The starting design is an antibody Fv modelled against a DUF7668 domain-containing protein from Hymenobacter, possibly one domain of a longer chain.

Target sequence: MNSINFTQPVKQFVDKLVDGEYDAAVKLSFDKGRLSAPLVAEAIRLYPGHLTHPPAHAYDALEVYKYDDGTGYMLEFFLWIDQEPSELMIRIDARWADTDLNYTLFDIFVP

Starting design: VH: EVQLQESGPSLVKPSQTLSLTCSVTGDSVTRNLWSWIRKFPGNKLEYMGYINVIGKTYYHPSLKSRISITRDTSKNQYYLQLNSVTTEDTATYYCASGNPRVWGAGTTVTVSS VL: DIVLTQSPATLSVTPGDSVSLSCRASQSDDMIIHWYQQKSHESPRLLIKYTSELESGIPSRFSGSGSGTDFTLSINSVETEDFGMYFCQQNVQLPRTFGGGTKLEIK

The two are predicted to dock like this:
Amino acid sequence: MNSINFTQPVKQFVDKLVDGEYDAAVKLSFDKGRLSAPLVAEAIRLYPGHLTHPPAHAYDALEVYKYDDGTGYMLEFFLWIDQEPSELMIRIDARWADTDLNYTLFDIFVP
Amino acid sequence: EVQLQESGPSLVKPSQTLSLTCSVTGDSVTRNLWSWIRKFPGNKLEYMGYINVIGKTYYHPSLKSRISITRDTSKNQYYLQLNSVTTEDTATYYCASGNPRVWGAGTTVTVSS
Amino acid sequence: DIVLTQSPATLSVTPGDSVSLSCRASQSDDMIIHWYQQKSHESPRLLIKYTSELESGIPSRFSGSGSGTDFTLSINSVETEDFGMYFCQQNVQLPRTFGGGTKLEIK
């Protein structure tokens, strides 16, 4: 059993969102979840400013919460707008399937 | 390059409040998760708590009634306040960034009459 | 609280030896462990993140492995600069916790 690095899958979602590839971001999810590309686009469009790529060290601030039932993790990351962290948060659901984690973009909102 | 520097008193009397400052250079105090960690005599490390990128805090349950972590974005500093200290709070206190990846130099605080 | 139990408490070795340091989580399979080194009068230094990933700038003689509740830091051919304290740490359950440490010392 090898390591789990949450930075890589989170960065994949974030890069697609920053690049405006909302459909690709939603399709990157293992499950459909409750988000659609139009909902993601709307949440981002309503928030002032423009998404920018976080610097590498921003992923040090990723918050990870292991579910009590042991089935996986909830990942919380604050998106960057105009080269600064913002209050716009994504939640990514990371669930065990055998020995692999499956990732789903679960939420995008202001907490 | 991110650098962190702790400052504050080296000696605090029991029942008083311990107040420490972490000065951050090379990054903004709003751009990371910033924590306080302490090392007791005997090499035991305790993760005391953090303040995240939007200013929300988490505290270790054993400290929750007497700890406060705050920040000042204009000074690029964040702070530890620990109330009602006892000799058991004698430790080296570190500020740190991320999960943690970058640590300050540490400051030794003795709680003694 | 997740208790991380490190063993042995002290490990005495000769430079050139290869060693393994153990970290065991009290419960909760599928833990993720970070490893730190702390030399005398220095701050902790991150060595291994996410159980097995070498931090940038750390010599390749350090490696990490493990899964479930049992984790290992390995040092292939210990150098004189490696003596000091080693701590494991977890961030996936609150409160975040450290192991009790292993002291690596010269024999």

Numbering runs sequentially along each chain. Residues marked heavy or light belong to the antibody, and the others belong to the target. The heavy chain sits against D60, A61, E63, Y65 and the stretch from F78 to E87, while the light chain covers the N-terminal segment, Y65, K66, Y73 and W96. All structures and outcomes here are model predictions, untested by experiment. Each mutant is built from the best design so far, the incumbent, and compared with it.

## Heavy R31S and I54T

Heavy R31, in CDR-H1, lies against W80 and P85, hydrogen-bonds to the Q83 backbone and forms a salt bridge with E84. Heavy I54, in CDR-H2, rests on F78 and E87. What happens with heavy R31S and I54T together?

Predicted binding is much weaker, and the mutant has no reliable placement. Serine lacks arginine's reach and charge, and threonine offers less nonpolar surface than isoleucine, so either could be responsible.

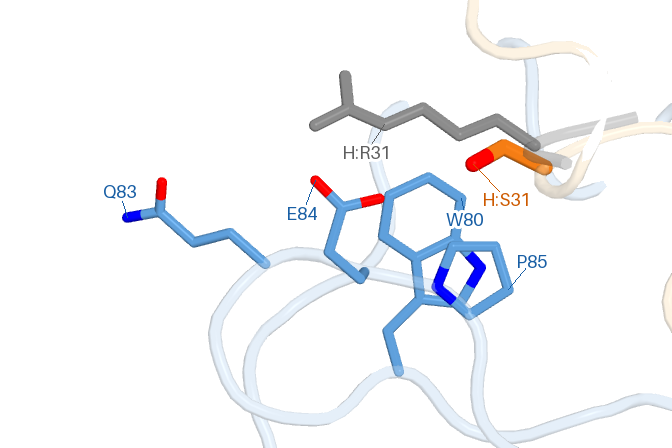
Heavy R31S, overlaid on the incumbent's pose near W80, Q83, E84 and P85, with the old side chain gray, the new one orange and target residues blue. Dashes in these pictures mark polar contacts in a single prediction; the text counts only contacts that most of the models share.

## Heavy I54T

How does heavy I54T fare alone, altering the contact with F78 and E87 while heavy R31 stays?

It too ranks far lower, without a dependable pose. This substitution is damaging by itself, probably because F78 needs a sizeable hydrophobic partner. The effect of heavy R31S remains unknown.

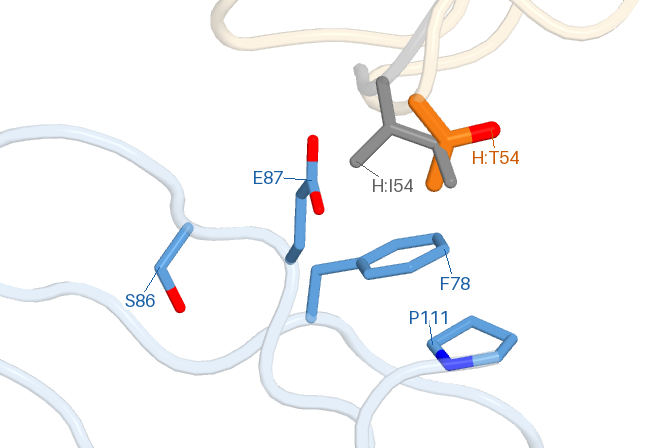
Heavy I54T, overlaid on the incumbent's pose near F78, S86, E87 and P111.

## Heavy N52L and light L94F

Heavy N52, in CDR-H2, hydrogen-bonds to E63, and light L94, in CDR-L3, leans on Y65. What do heavy N52L and light L94F do?

The modelled interaction gets much weaker, and the pose becomes uncertain. Leucine cannot donate a side-chain hydrogen bond to E63, and phenylalanine may crowd Y65, but their effects cannot be separated.

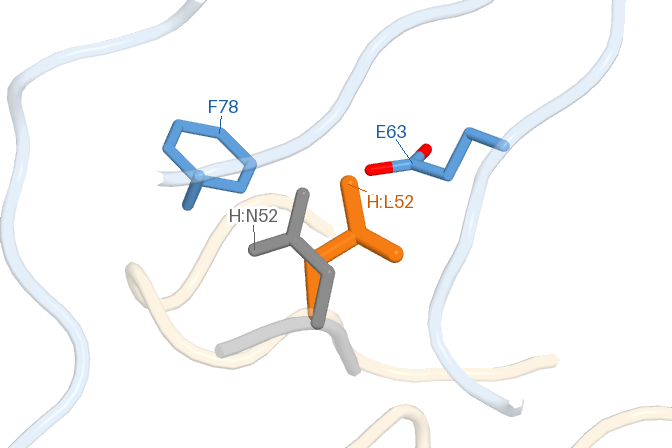
Heavy N52L, overlaid on the incumbent's pose beside E63 and F78.

## Heavy V53L

Heavy V53, in CDR-H2, nestles against F78 and P85. What follows from heavy V53L, which adds a carbon?

It is predicted to impair binding severely, with no trustworthy pose. Both side chains are hydrophobic, so shape is the likely cause: this space may fit compact valine but not the longer leucine.

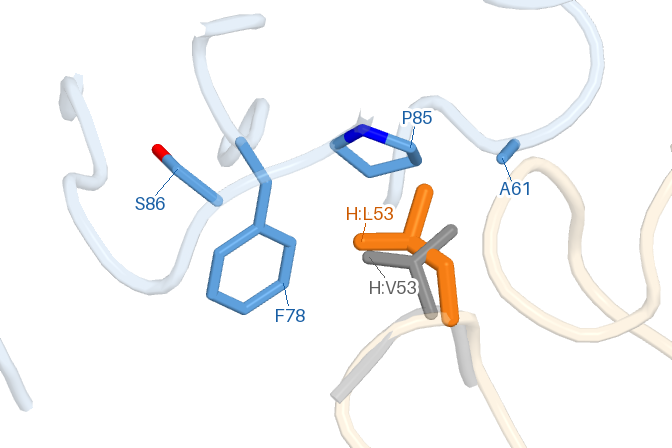
Heavy V53L, overlaid on the incumbent's pose among A61, F78, P85 and S86.

## Light V92K

Light V92, in CDR-L3, contacts Y73 and makes a backbone-to-backbone hydrogen bond with K66. How does light V92K compare?

It ranks far lower and cannot be placed with confidence. Lysine has the same backbone groups, but its long, positive side chain probably fits poorly beside Y73 and K66.

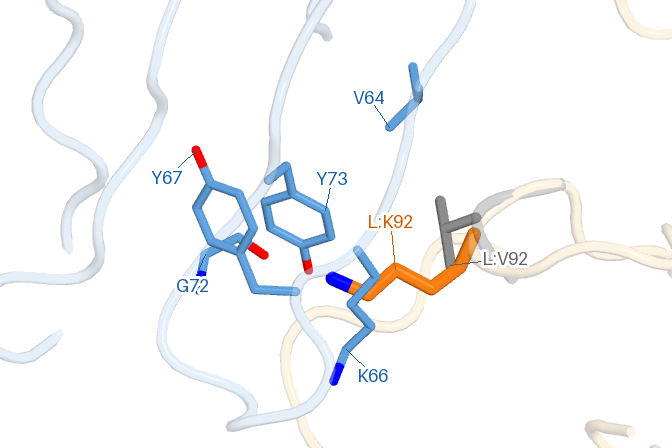
Light V92K, overlaid on the incumbent's pose near V64, K66, Y67 and Y73.

## Light I32L

Light I32, in CDR-L1, sits against I4, F6 and Y73. What does light I32L, a change to its isomer, do?

Predicted binding is stronger, and this mutant becomes the incumbent. Leucine keeps F6 and Y73 but lets go of I4. Light D30 trades W96 for G70, light M31 reaches K66, and the hydrogen bonds from light S52 to S3 and light E53 to N5 disappear. Leucine's branching may suit the aromatic rings better, though these mixed changes offer no clear explanation.

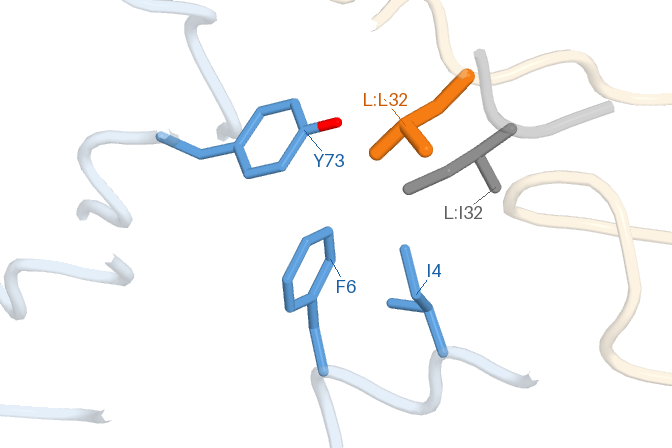
Light I32L with I4, F6 and Y73.

## Heavy K56R and light S52E

Heavy K56, in CDR-H2, has no steady target contact, and light S52, in CDR-L2, only grazes N2, S3 and I4. What comes of heavy K56R with light S52E?

The pair is predicted to boost binding, and both substitutions are carried forward. Heavy R56 brushes P111, light E52 skims N2 and S3, and light D30 loses G70. Such faint contacts do not explain the gain or show which substitution supplies it.

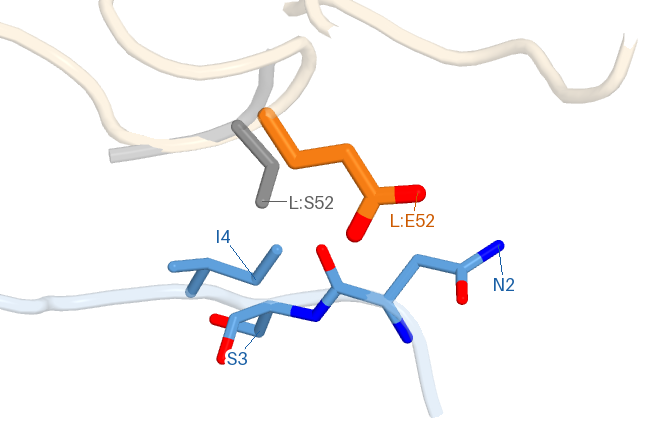
Light S52E beside N2, S3 and I4.

## Heavy D27S and light S28G

In the incumbent, heavy D27 in CDR-H1 hydrogen-bonds to H57, while light S28 in CDR-L1 just reaches K66. Where do heavy D27S and light S28G rank?

They rank far lower. The pose shifts, and neither new residue holds a steady target contact. Losing the bond to H57 could matter, as could the flexibility glycine brings to its loop.

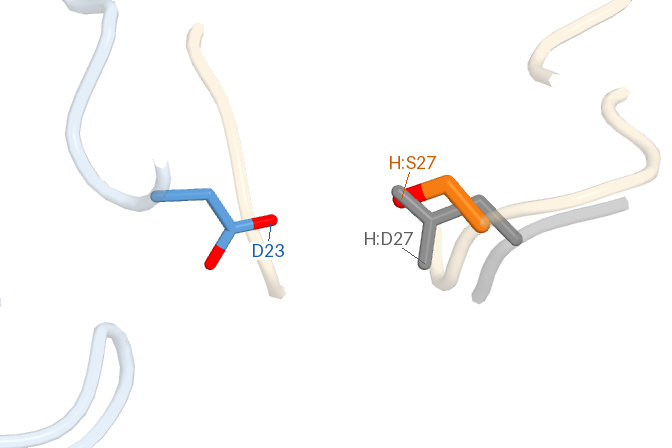
Heavy D27S, with the earlier binder overlaid on the mutant's pose and target D23 drawn.

## Heavy R31N and I54G

Heavy R31 still engages W80, P85 and E84, and heavy I54 meets F78 and E87. What is the effect of heavy R31N with I54G?

Predicted binding is weaker. The antibody takes a different pose, with heavy N31 hydrogen-bonding to R45 and heavy G54 faintly touching it. Shortening both side chains probably removes support for the original arrangement, and the new hydrogen bond does not appear to compensate.

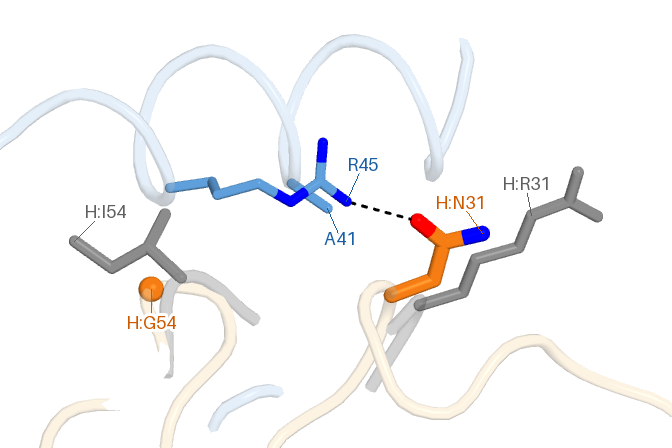
Heavy R31N and I54G near A41 and R45, with the earlier binder overlaid on the mutant's pose.

## Heavy N52Y

Heavy N52 donates its hydrogen bond to E63. What happens with heavy N52Y, which offers a hydroxyl instead of an amide?

The modelled interaction gets far weaker, and no reliable pose emerges. Tyrosine carries its donor much farther out, on a bulky ring. Along with the leucine mutant, this suggests the site needs a side chain both short and polar.

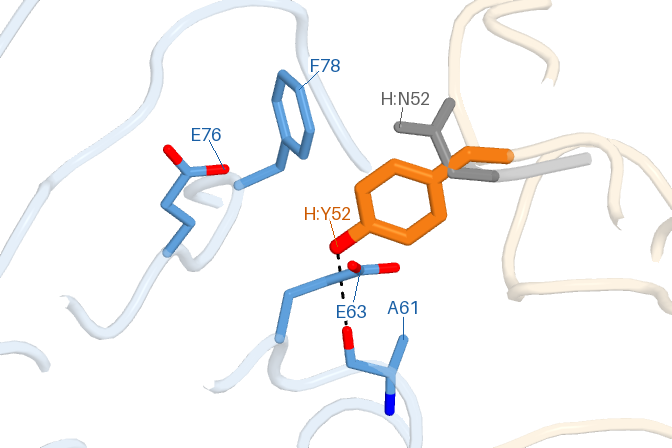
Heavy N52Y with A61, E63, E76 and F78.

## Light S28T and D30Y

Light S28 grazes K66, and the backbone of light D30 hydrogen-bonds to Y73. How does CDR-L1 respond to light S28T and D30Y?

The pair is predicted to diminish binding sharply, leaving the pose in doubt. Tyrosine may be too large for a loop lying this close to the target, but a contribution from threonine cannot be excluded.

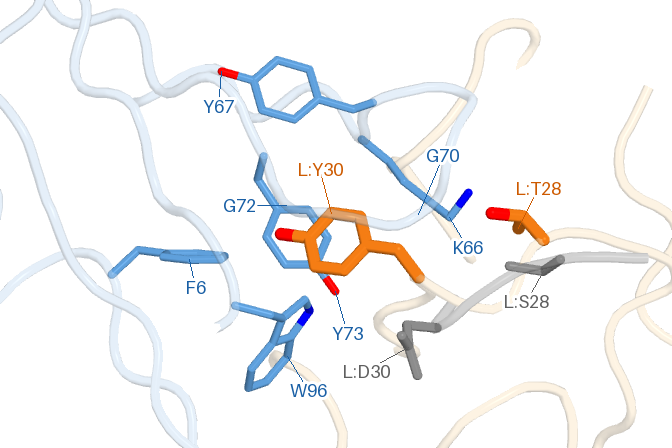
Light D30Y and S28T, overlaid on the incumbent's pose near K66, Y73 and W96.

## Heavy L33F and N99F

Heavy L33, in CDR-H1, rests against A61 and E63, while heavy N99, in CDR-H3, has only a glancing contact with D60. What do heavy L33F and N99F bring?

Predicted binding is much weaker, with no dependable placement. Either ring might crowd this acidic surface, and neither offers its carboxylates a hydrogen bond.

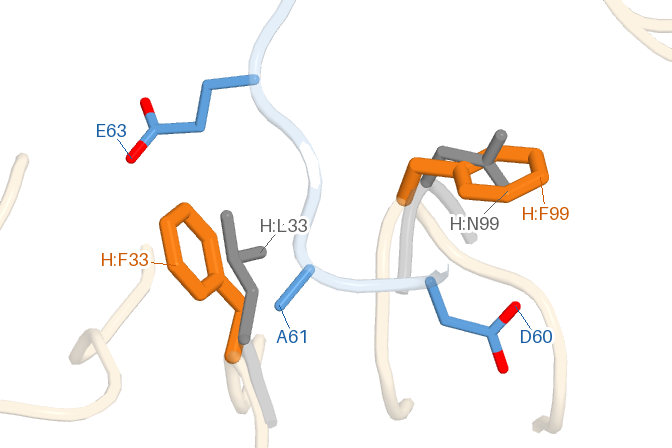
Heavy L33F and N99F beside D60, A61 and E63.

## Heavy Y50F and light N91S

Heavy Y50, in CDR-H2, now hydrogen-bonds to E63 and Y65, and light N91, in CDR-L3, brushes V64. How do heavy Y50F and light N91S fare?

The mutant ranks higher and takes over as the incumbent. Without the hydroxyl, heavy F50 only skims E63 and Y65. Light S91 still brushes V64, and light Y50 gains a contact with that residue. The smaller side chains may let the surfaces settle together, although neither can be credited alone.

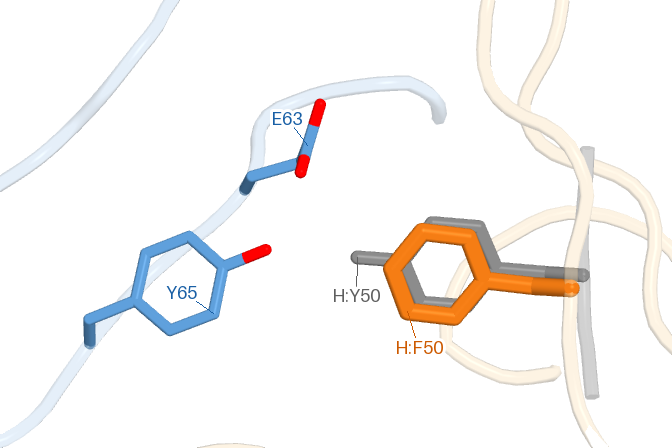
Heavy Y50F with E63 and Y65.

## Light S28M

In this incumbent, light S28 hydrogen-bonds to K66. What does light S28M do?

Predicted binding is essentially unchanged, so the incumbent stays. Methionine gives up the hydrogen bond and makes faint contact with K66 and D68. That bond seems dispensable, and the position probably has room for a flexible side chain.

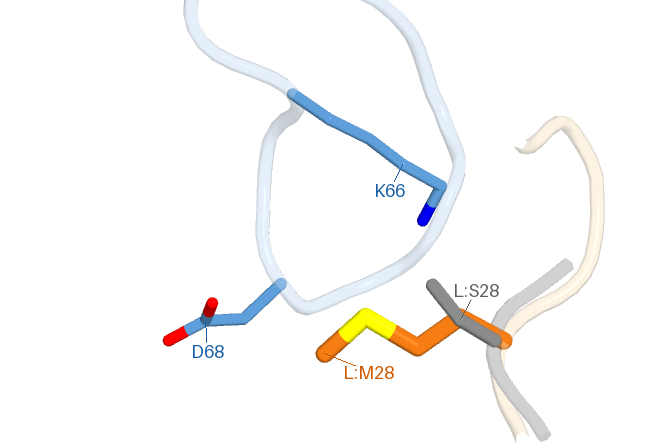
Light S28M near K66 and D68.

## Heavy N52I and light V92W

Heavy N52 bonds to E63, while light V92 lies against V64 and K66 and pairs with the K66 backbone. What results from heavy N52I with light V92W?

The mutant ranks far lower, with no convincing pose. Isoleucine removes the donor for E63, and tryptophan probably overfills the valine's space. Both ideas agree with earlier mutants at these positions, but this pair isolates neither.

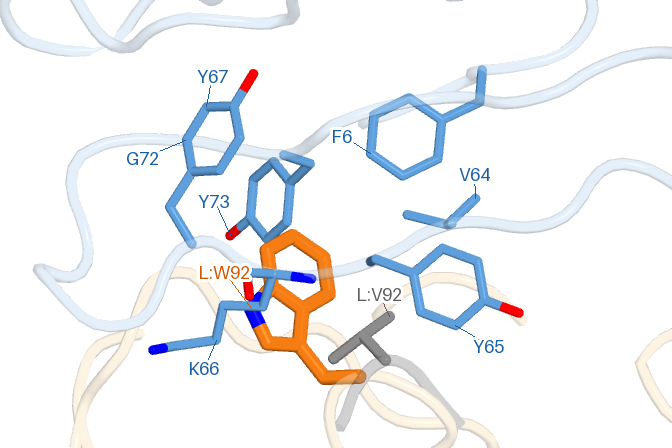
Light V92W, overlaid on the incumbent's pose near V64, Y65, K66 and Y73.

## What the target wants

The best design carries heavy Y50F and K56R with light I32L, S52E and N91S. It ranks far higher than the start, and its interface is confidently predicted.

Final design: VH: EVQLQESGPSLVKPSQTLSLTCSVTGDSVTRNLWSWIRKFPGNKLEYMGFINVIGRTYYHPSLKSRISITRDTSKNQYYLQLNSVTTEDTATYYCASGNPRVWGAGTTVTVSS VL: DIVLTQSPATLSVTPGDSVSLSCRASQSDDMLIHWYQQKSHESPRLLIKYTEELESGIPSRFSGSGSGTDFTLSINSVETEDFGMYFCQQSVQLPRTFGGGTKLEIK

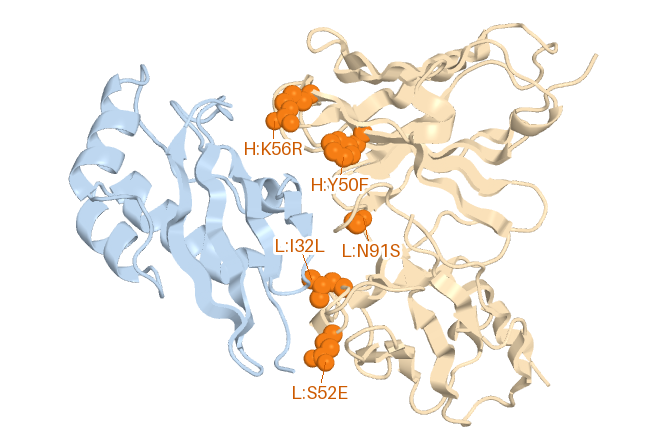
The final complex, with the target pale blue, the binder pale orange and side chains that differ from the start as orange spheres.

On the heavy chain, the predictions favor compact valine at 53 and hydrophobic isoleucine at 54 against F78, with short, polar N52 bonding to E63. Heavy R31 and R101 form salt bridges with E84 and D60, and heavy L33 rests on E63, though none of these is tested alone.

On the light chain, they favor leucine at 32, which in the final model meets I4, F6 and Y73, and a small nonpolar valine at 92 beside V64 and K66. Backbone hydrogen bonds from light D29 and V92 to K66, and from light D30 to Y73, persist from the start. Light Y50 covers I4, F6 and V64, and light L94 meets Y65.

The predictions argue against tyrosine at heavy 52, leucine at heavy 53, threonine at heavy 54 and lysine at light 92. Every mutant that puts an aromatic ring in place of a nonaromatic side chain ranks far lower, though most carry a second substitution. Overall, they favor subtle reshaping at close contacts, with more latitude for charged or flexible side chains at the rim.